Editing a nanobody against Arabidopsis ubiquitin-related modifier 1 homolog 2

The target, ubiquitin-related modifier 1 homolog 2: MQFTLEFGGGLELLCDSVKIHKVNINLLNDSDILTMKDLLSWVRTNLIKERPEMFMKGDTVRPGVLVLVNDCDWELSGQLDTTLEDKDVIVFISTLHGG

The starting nanobody: EVQLLESGGGEVQPGGSLRLSCAASGFTFSEFDHSWYRQAPGKQREWVSTIFTSSIIFYAESVKGRFTISRDNAKNTLYLQMSSLRAEDTAVYYCAAVGDDDDDDDDDDDGFKEYWGQGTLVTVKP

Predicted starting complex, target first:
């Protein structure tokens, strides 16, 4: 599966100032359902190079980070339980000043 | 108290196979995501594969179809079965465990736990 991950609002600084990440992740079983919880765990470990507390708290994003899946706020699709499909675009935007 | 100990590395011919093991202790193995990483001399660490607590498995494009990650929760052991090995697979292989601890007393900790092994060398000789 391929995803486009975008970081904004200063979060890109945690990822070596790279705003857009095109990642290719292969699932063993095509029948498995991939969720945002699984993807966030991978992103924290593999893309976040410093200060992970500015991106995540516990299993989910820090309060004040907006999460969009294909331009839709993830609250409309189940937050951590949001299912992901090939070529999804996920956007993480810090709203520290919009708080 | 936390330990991750890799074993199974060695020298192998191109096209050969190796099975790596990572014995874990000091934490609840089944509640962590488990990964393999590798680092060739003079290069940055590269992610290889992850098995999540959900049992979903991710692997990098470079190892697709050649490497298989697995675990045995009863033995607290992570495995990497490597086949069709190539010279570019030569690296030190590390296991890692990542989990969420929601009530850590350390104020500098975000509840995120990340444990690493010391590595096992895999050499694929021409």
């Amino acid at each position: 599966m391929q995803f486009t991950l975008e970081f904004g609002g200063g979060l890109e600084l945690l990822c070596d100032s790279v705003k857009i990440h095109k990642v290719n992740i292969n699932l063993l079983n095509d029948s498995d359902i991939l969720t945002m919880k699984d993807l966030l765990s991978w992103v924290r470990t593999n893309l976040i190079k410093e200060r992970p507390e500015m991106f995540m708290k516990g299993d989910t994003v820090r309060p004040g980070v907006l999460v969009l899946v294909n331009d839709c706020d993830w609250e409309l699709s189940g937050q951590l339980d949001t299912t992901l499909e090939d070529k999804d675009v996920i956007v993480f935007i810090s709203t520290l000043h919009g708080g | 108290e936390v330990q991750l100990l890799e074993s199974g590395g060695g020298e192998v011919q191109p096209g050969g196979s190796l099975r790596l093991s990572c014995a874990a202790s000091g934490f609840t193995f089944s509640e962590f995501d488990h990964s393999w990483y590798r680092q060739a001399p003079g290069k940055q660490r590269e992610w290889v594969s992850t098995i999540f607590t959900s049992s979903i498995i991710f692997y990098a494009e470079s190892v697709k179809g050649r490497f298989t990650i697995s675990r045995d929760n009863a033995k607290n052991t992570l495995y990497l079965q490597m086949s069709s090995l190539r010279a570019e697979d030569t690296a030190v292989y590390y296991c890692a465990a990542v989990g969420d601890d929601d009530d850590d007393d350390d104020d500098d900790d975000d509840g995120f736990k990340e444990y690493w092994g010391q590595g096992t060398l895999v050499t694929v000789k021409p």

Numbering runs sequentially along each chain and follows no antibody scheme. The binder's CDR2 loop lies along a target strand, pairing backbones with N26 and L28, beside a hydrophobic patch of target I25, L27, L34 and W42. Binder D33 and Y37 hydrogen-bond to S41 and N46 on a target helix, while CDR3 reaches target R44 and D59. Every structure and every effect on binding here is computed, not measured. Each round edits the template, meaning the best design so far.

Round 1 makes F52Y in CDR2, where the phenylalanine rests against D38 and S41 of the target helix. Against the template, the variant loses on predicted affinity and is dropped. It cannot be placed reliably on the target, so poor accommodation of the added hydroxyl is only a guess.

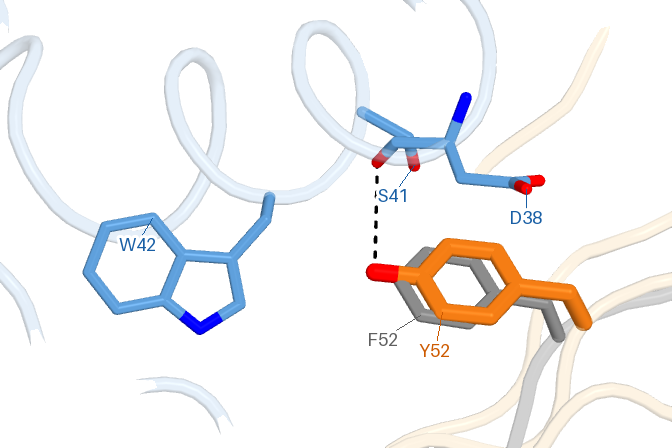
F52Y near target D38, S41 and W42, with the old side chain gray, the new one orange and target residues blue. Each close-up shows one of several predicted models, with close polar atoms joined by dashes; the description keeps to bonds found in a majority of the models.

Round 2 makes F58A, removing a CDR2 ring that lies on target I25, L27, L34 and W42. In this binder, the edit greatly boosts predicted binding, and the variant becomes the template. Alanine only grazes the target strand, but other binder residues gain target contacts: Y37 with T45, W47 with I25, and F52 with L34. The ring, for all its contacts, probably holds the two surfaces apart.

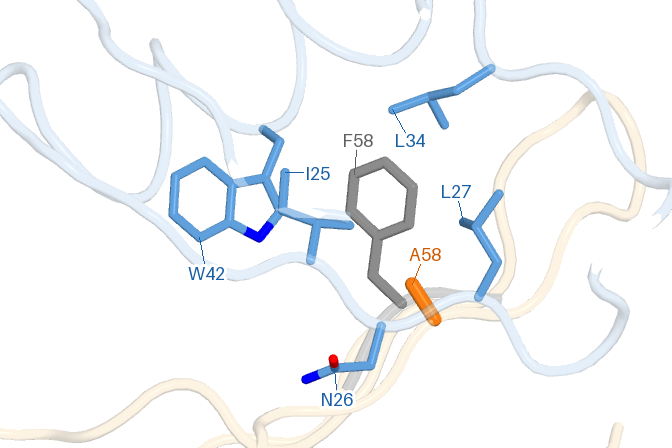
F58A with target I25, N26, L27, L34 and W42.

Round 3 makes F112W in CDR3, where the phenylalanine leans on target R44. Once it is introduced, the binder is predicted to be neither tighter nor weaker, so the template stays. Tryptophan keeps that contact and also reaches target S41 and D59, but the wider coverage apparently adds little by itself.

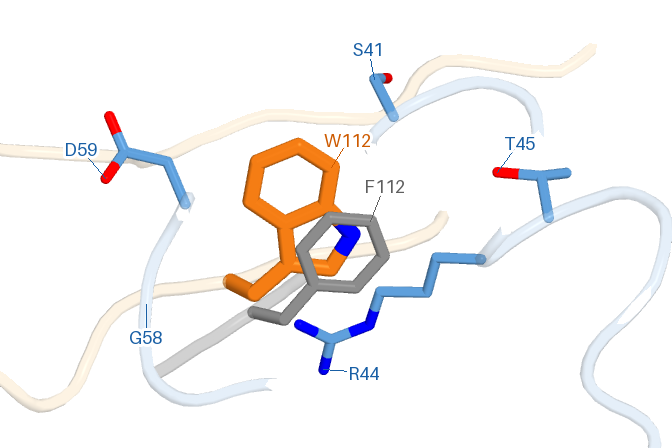
F112W with target S41, R44 and D59.

Round 4 makes F52N, replacing a ring that now touches target L34 and D38. The variant loses heavily to the template on predicted affinity and has no dependable bound structure. Since tyrosine also fares worse, this position seems to prefer a wholly nonpolar ring.

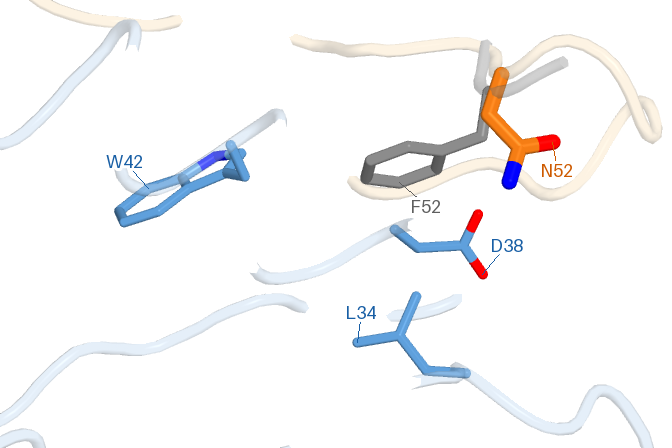
F52N laid onto the template's pose, near target L34, D38 and W42.

Round 5 makes Y59F + F112H. Binder Y59 bonds through its backbone to target N26 and touches L28, while F112 meets target R44. The pair does not appreciably alter predicted binding and is not kept. F59 preserves the tyrosine's contacts, suggesting that the hydroxyl is dispensable. H112 adds a hydrogen bond to target R44 without evident benefit.

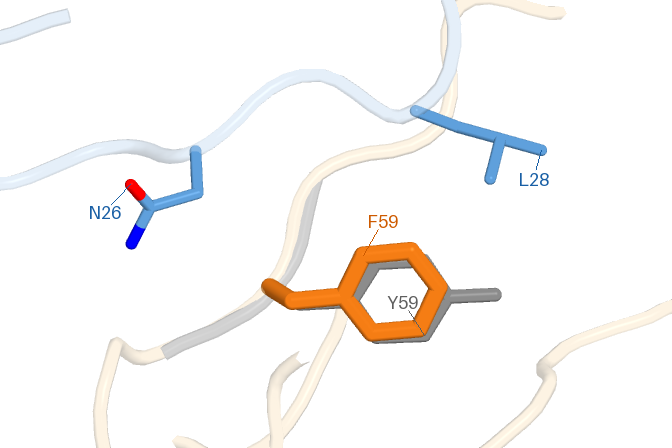
Y59F with target N26 and L28.

Round 6 makes A58F + D109Y, at residues that only brush the target strand and target K57, respectively. With both introduced, the binder becomes a far weaker one in the prediction. Y109 settles against target K57 and F58 regains the hydrophobic patch, while binder F52 loses target L34. Because this reverses round 2, the restored ring is the likely cause.

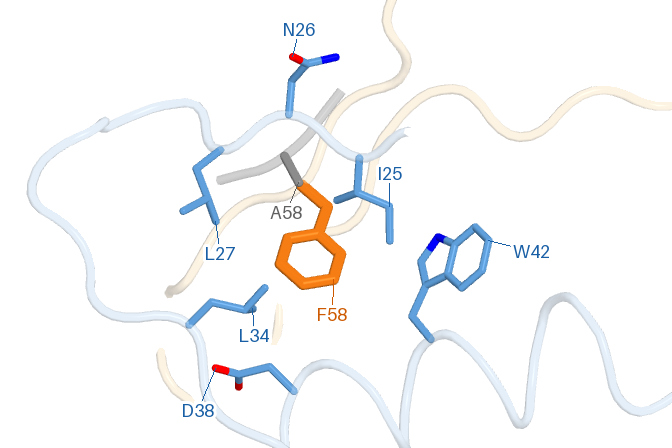
A58F with target I25, L27, L34 and W42.

Round 7 makes F112Y, adding a hydroxyl to the ring beside target R44. The variant ties with the template on predicted affinity and is set aside. Tyrosine makes the same contact, and its hydroxyl appears to find no partner.

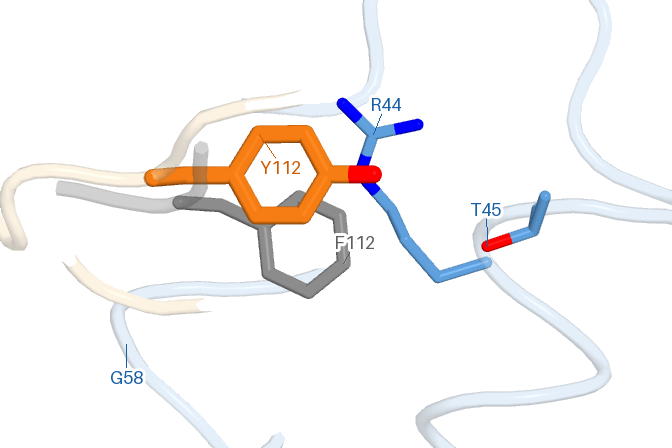
F112Y with target R44, T45 and G58.

Round 8 makes D109M in the acidic stretch of CDR3, where the aspartate scarcely reaches target K57. The edit leaves modelled binding about the same, and the template stands. Methionine is just as marginal a neighbour, so this side chain probably contributes little.

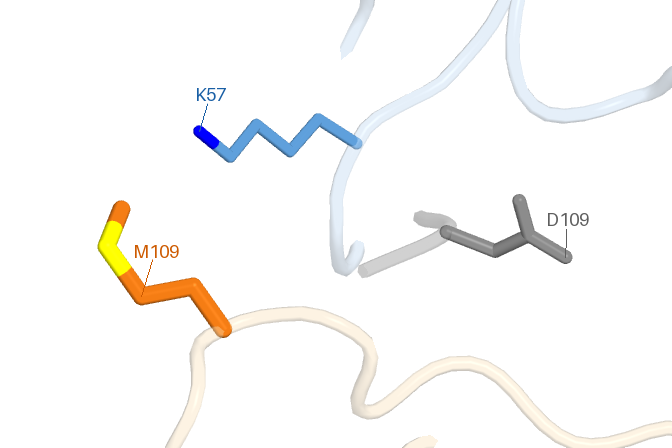
D109M near target K57, with the old binder laid onto the new pose.

Round 9 makes A58Y + Y59T. The alanine skims target I25, N26 and L27, and the tyrosine engages target N26 and L28. With these edits, the binder is expected to be far weaker, and no reliable complex emerges. Crowding at binder position 58 would fit the phenylalanine results, although Y59T may contribute.

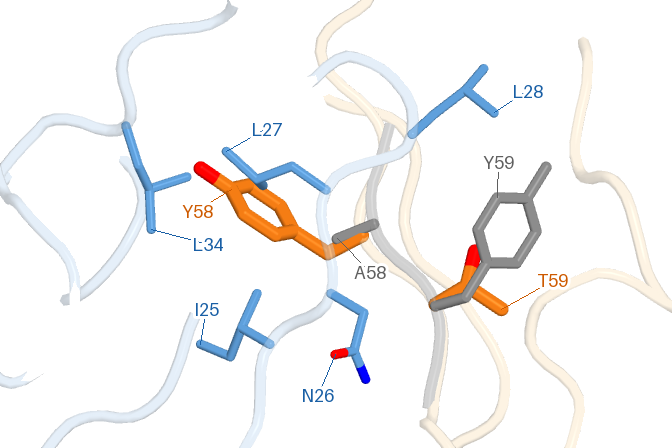
A58Y + Y59T laid onto the template's pose, near target I25, N26, L27 and L28.

Round 10 makes D108W, at a CDR3 residue with no consistent target contact. Against the template, predicted affinity is level, and the edit is left behind. Tryptophan finds no lasting contact either, so its large hydrophobic surface presumably goes unused.

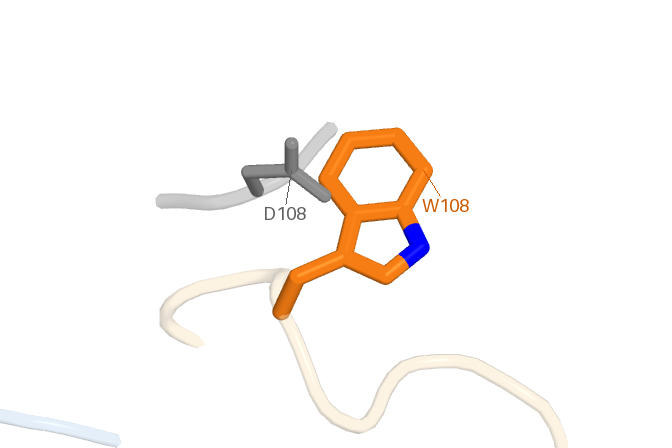
D108W, with no target residue close enough to be drawn.

Round 11 makes I57F + D110L. Binder I57 touches target L28 and pairs backbones with it, while D110 touches target E53 and pairs backbones with target G58. Together the edits make no real difference to predicted binding, and neither is kept. The E53 contact goes, but both backbone bonds survive, which may explain the tolerance.

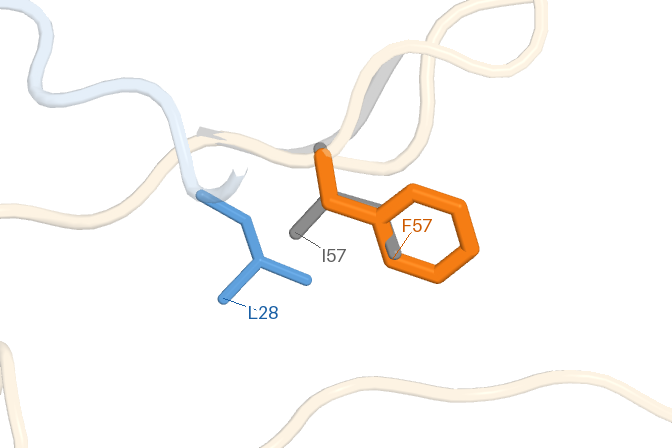
I57F beside target L28.

Round 12 makes Y59D, replacing the tyrosine that rests on target L28 and bonds to N26. The binder comes out neither tighter nor weaker in the prediction, so the template holds. Aspartate gives up the L28 contact but retains the backbone bonding, suggesting that the main chain matters more here than the ring.

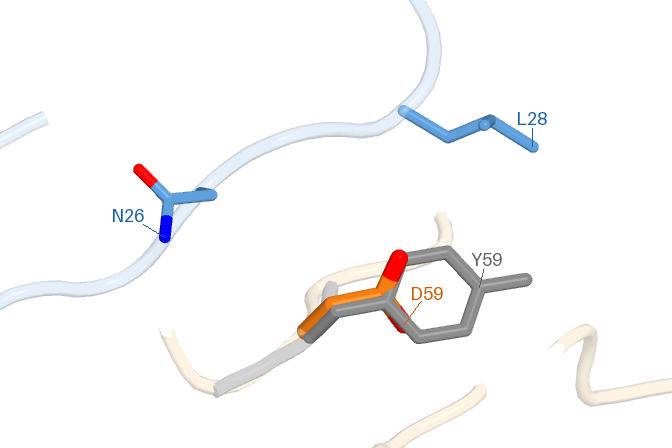
Y59D with target N26 and L28.

Round 13 makes I57P, at the isoleucine whose backbone pairs with target L28. The variant matches the template on computed affinity and is not adopted. Proline, which has no amide hydrogen, still touches L28 but loses the hydrogen bond, and binder I56 loses target L34. The contacts do not explain why these losses cost so little.

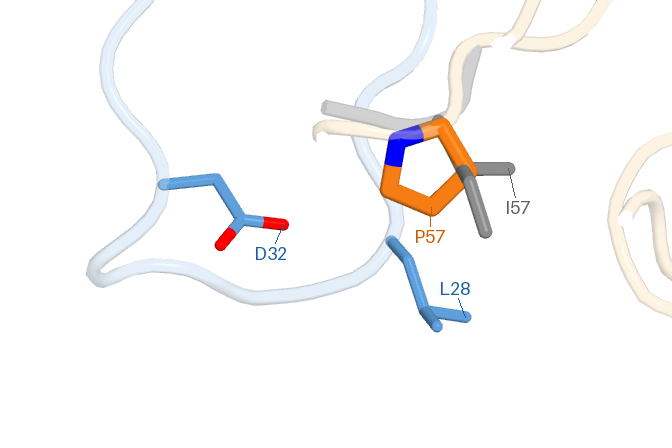
I57P with target L28 and D32.

Round 14 makes I57Q + V98F. The isoleucine sits on target L28, and the CDR3 valine lightly contacts target S41 and T45. The pair leaves predicted binding essentially unaltered, and the template remains. Q57 keeps the isoleucine's contacts, and F98 meets target T45. Meanwhile binder Y37 loses T45, I56 loses target L34, and D100 no longer sits near the like charge of target D59. Gains and losses may cancel.

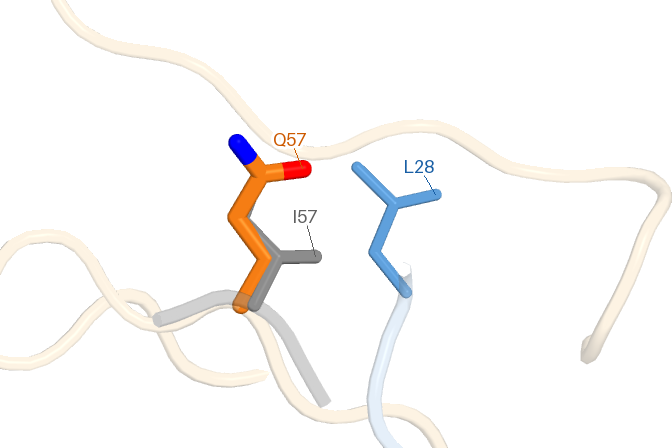
I57Q beside target L28.

Round 15 makes D100Y + F112W. The aspartate touches target G58 and lies near the negatively charged target D59, and the phenylalanine contacts target R44. Once both edits are introduced, the binder is predicted to be tighter, and it becomes the template. Y100 lies against target G58 and D59. W112 spans target S41, R44, M56 and D59 and hydrogen-bonds to the G58 backbone, though binder Y37 loses target T45. F112W alone ties in round 3, so D100Y appears necessary, perhaps easing repulsion and helping the tryptophan settle. Whether it would suffice alone is untested.

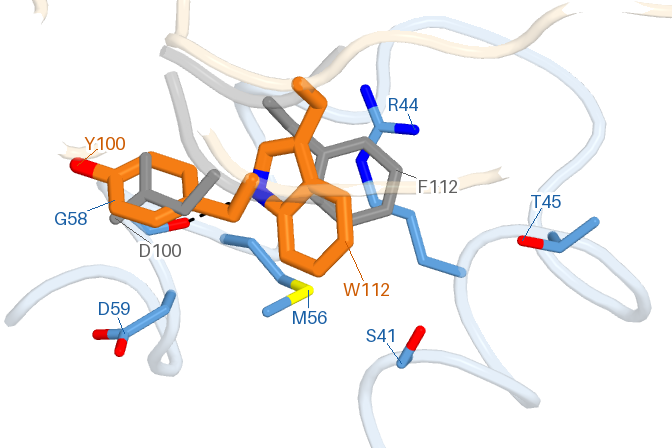
D100Y + F112W with target S41, R44, M56, G58 and D59.

Round 16 makes I56V + I57R, where the first isoleucine touches target D32 and L34 and the second pairs with target L28. Against the new template, the variant ties on predicted affinity and is passed over. The shorter valine keeps only D32, and arginine preserves the L28 interactions. Reaching L34 from binder position 56 seems optional.

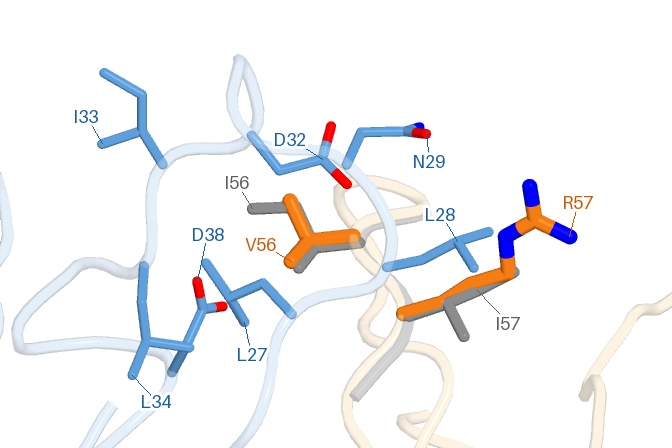
I56V + I57R with target L28, D32 and L34.

Round 17 makes T50M + A58Q, at two small CDR2 residues that just reach target W42 and the target strand, respectively. The pair sharply reduces predicted binding, leaving no trustworthy arrangement to inspect. Both edits add bulk, and the loss fits the other enlargements at position 58, but methionine could share the blame.

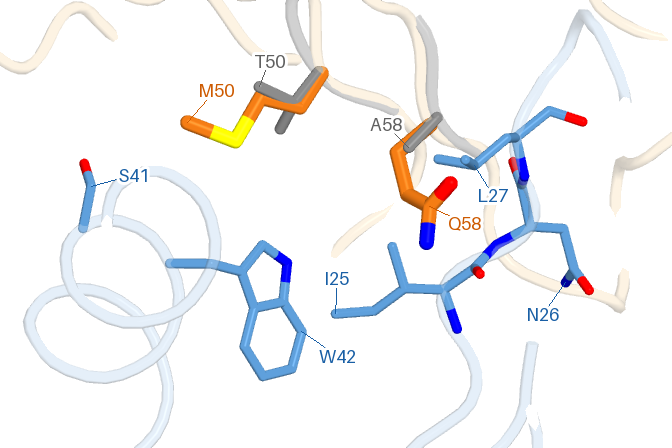
T50M + A58Q laid onto the template's pose, near target I25, L27 and W42.

Round 18 makes I56N + Y100V. The isoleucine contacts target D32 and L34, and the tyrosine target G58 and D59. With these edits in place, the binder is modelled as weaker, and both are discarded. N56 hydrogen-bonds to target D38 and the I33 backbone, and V100 keeps the tyrosine's partners. However, binder F52 loses target L34, and W112 loses target M56 and its bond to G58. Each edit may unsettle a neighbouring aromatic residue, but their effects cannot be separated.

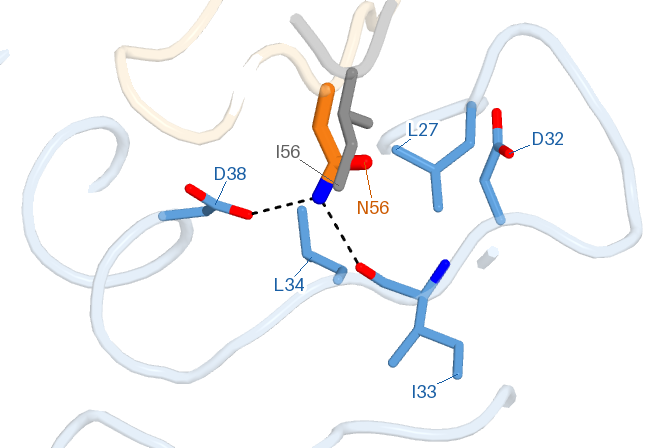
I56N with target D32, I33, L34 and D38.

Round 19 makes I57R alone, at the isoleucine paired with target L28. The variant draws with the template on predicted affinity and is not kept. Arginine maintains the packing and backbone bond, while binder I56 slips off target L34. As with the other replacements here, side-chain identity seems to matter little.

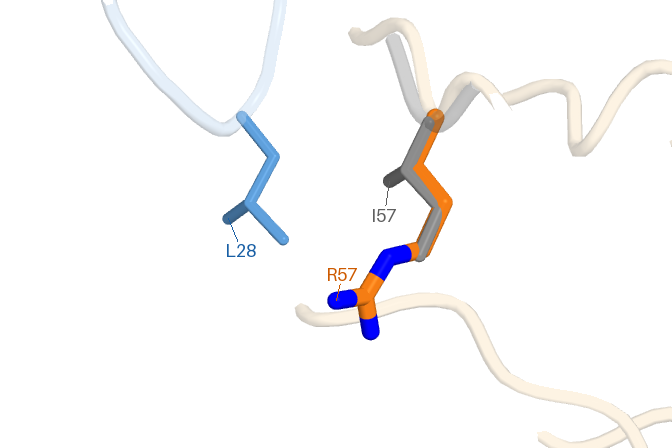
I57R beside target L28.

The best design is the template from round 15, carrying F58A + D100Y + F112W. It is predicted to bind far better than the starting nanobody, and its interface is modelled with confidence.

Its sequence: EVQLLESGGGEVQPGGSLRLSCAASGFTFSEFDHSWYRQAPGKQREWVSTIFTSSIIAYAESVKGRFTISRDNAKNTLYLQMSSLRAEDTAVYYCAAVGYDDDDDDDDDDGWKEYWGQGTLVTVKP

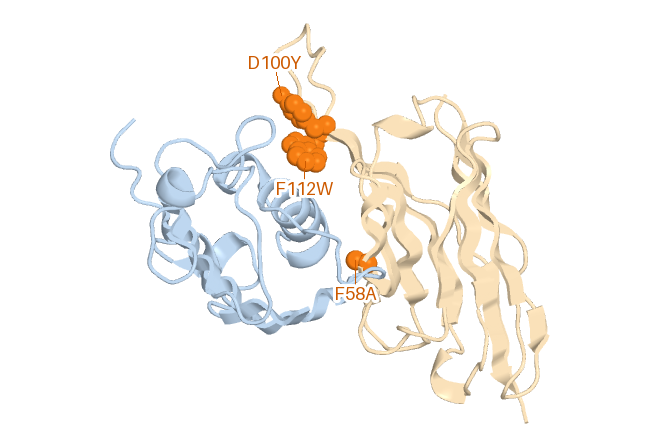
The whole final complex, with the target pale blue, the binder pale orange and the side chains changed from the start as orange spheres.

For this target, the predictions favor a close fit over the hydrophobic patch. That means a small residue, alanine, at binder position 58, with F52 against target L34, D38 and W42, and W47 against target I25 and W42. In CDR3 they favor the aromatic pair Y100 and W112 against the target loop from M56 to D59, with tryptophan bonding to its backbone. Polar contacts surround these regions in the final model: binder D33, Y37 and S54 hydrogen-bond to target S41, N46 and D38, respectively, and D110 forms a salt bridge with target R44, though no round isolates their worth.

Binder positions 57 and 59 meet the target strand largely through their backbones and accept varied side chains, while hydrophobic replacements at 108 to 110 bring no predicted gain. Above all, the predictions favor avoiding bulk at position 58 and polar groups at 52, and judging each side chain by how well it lets the rest of the interface fit.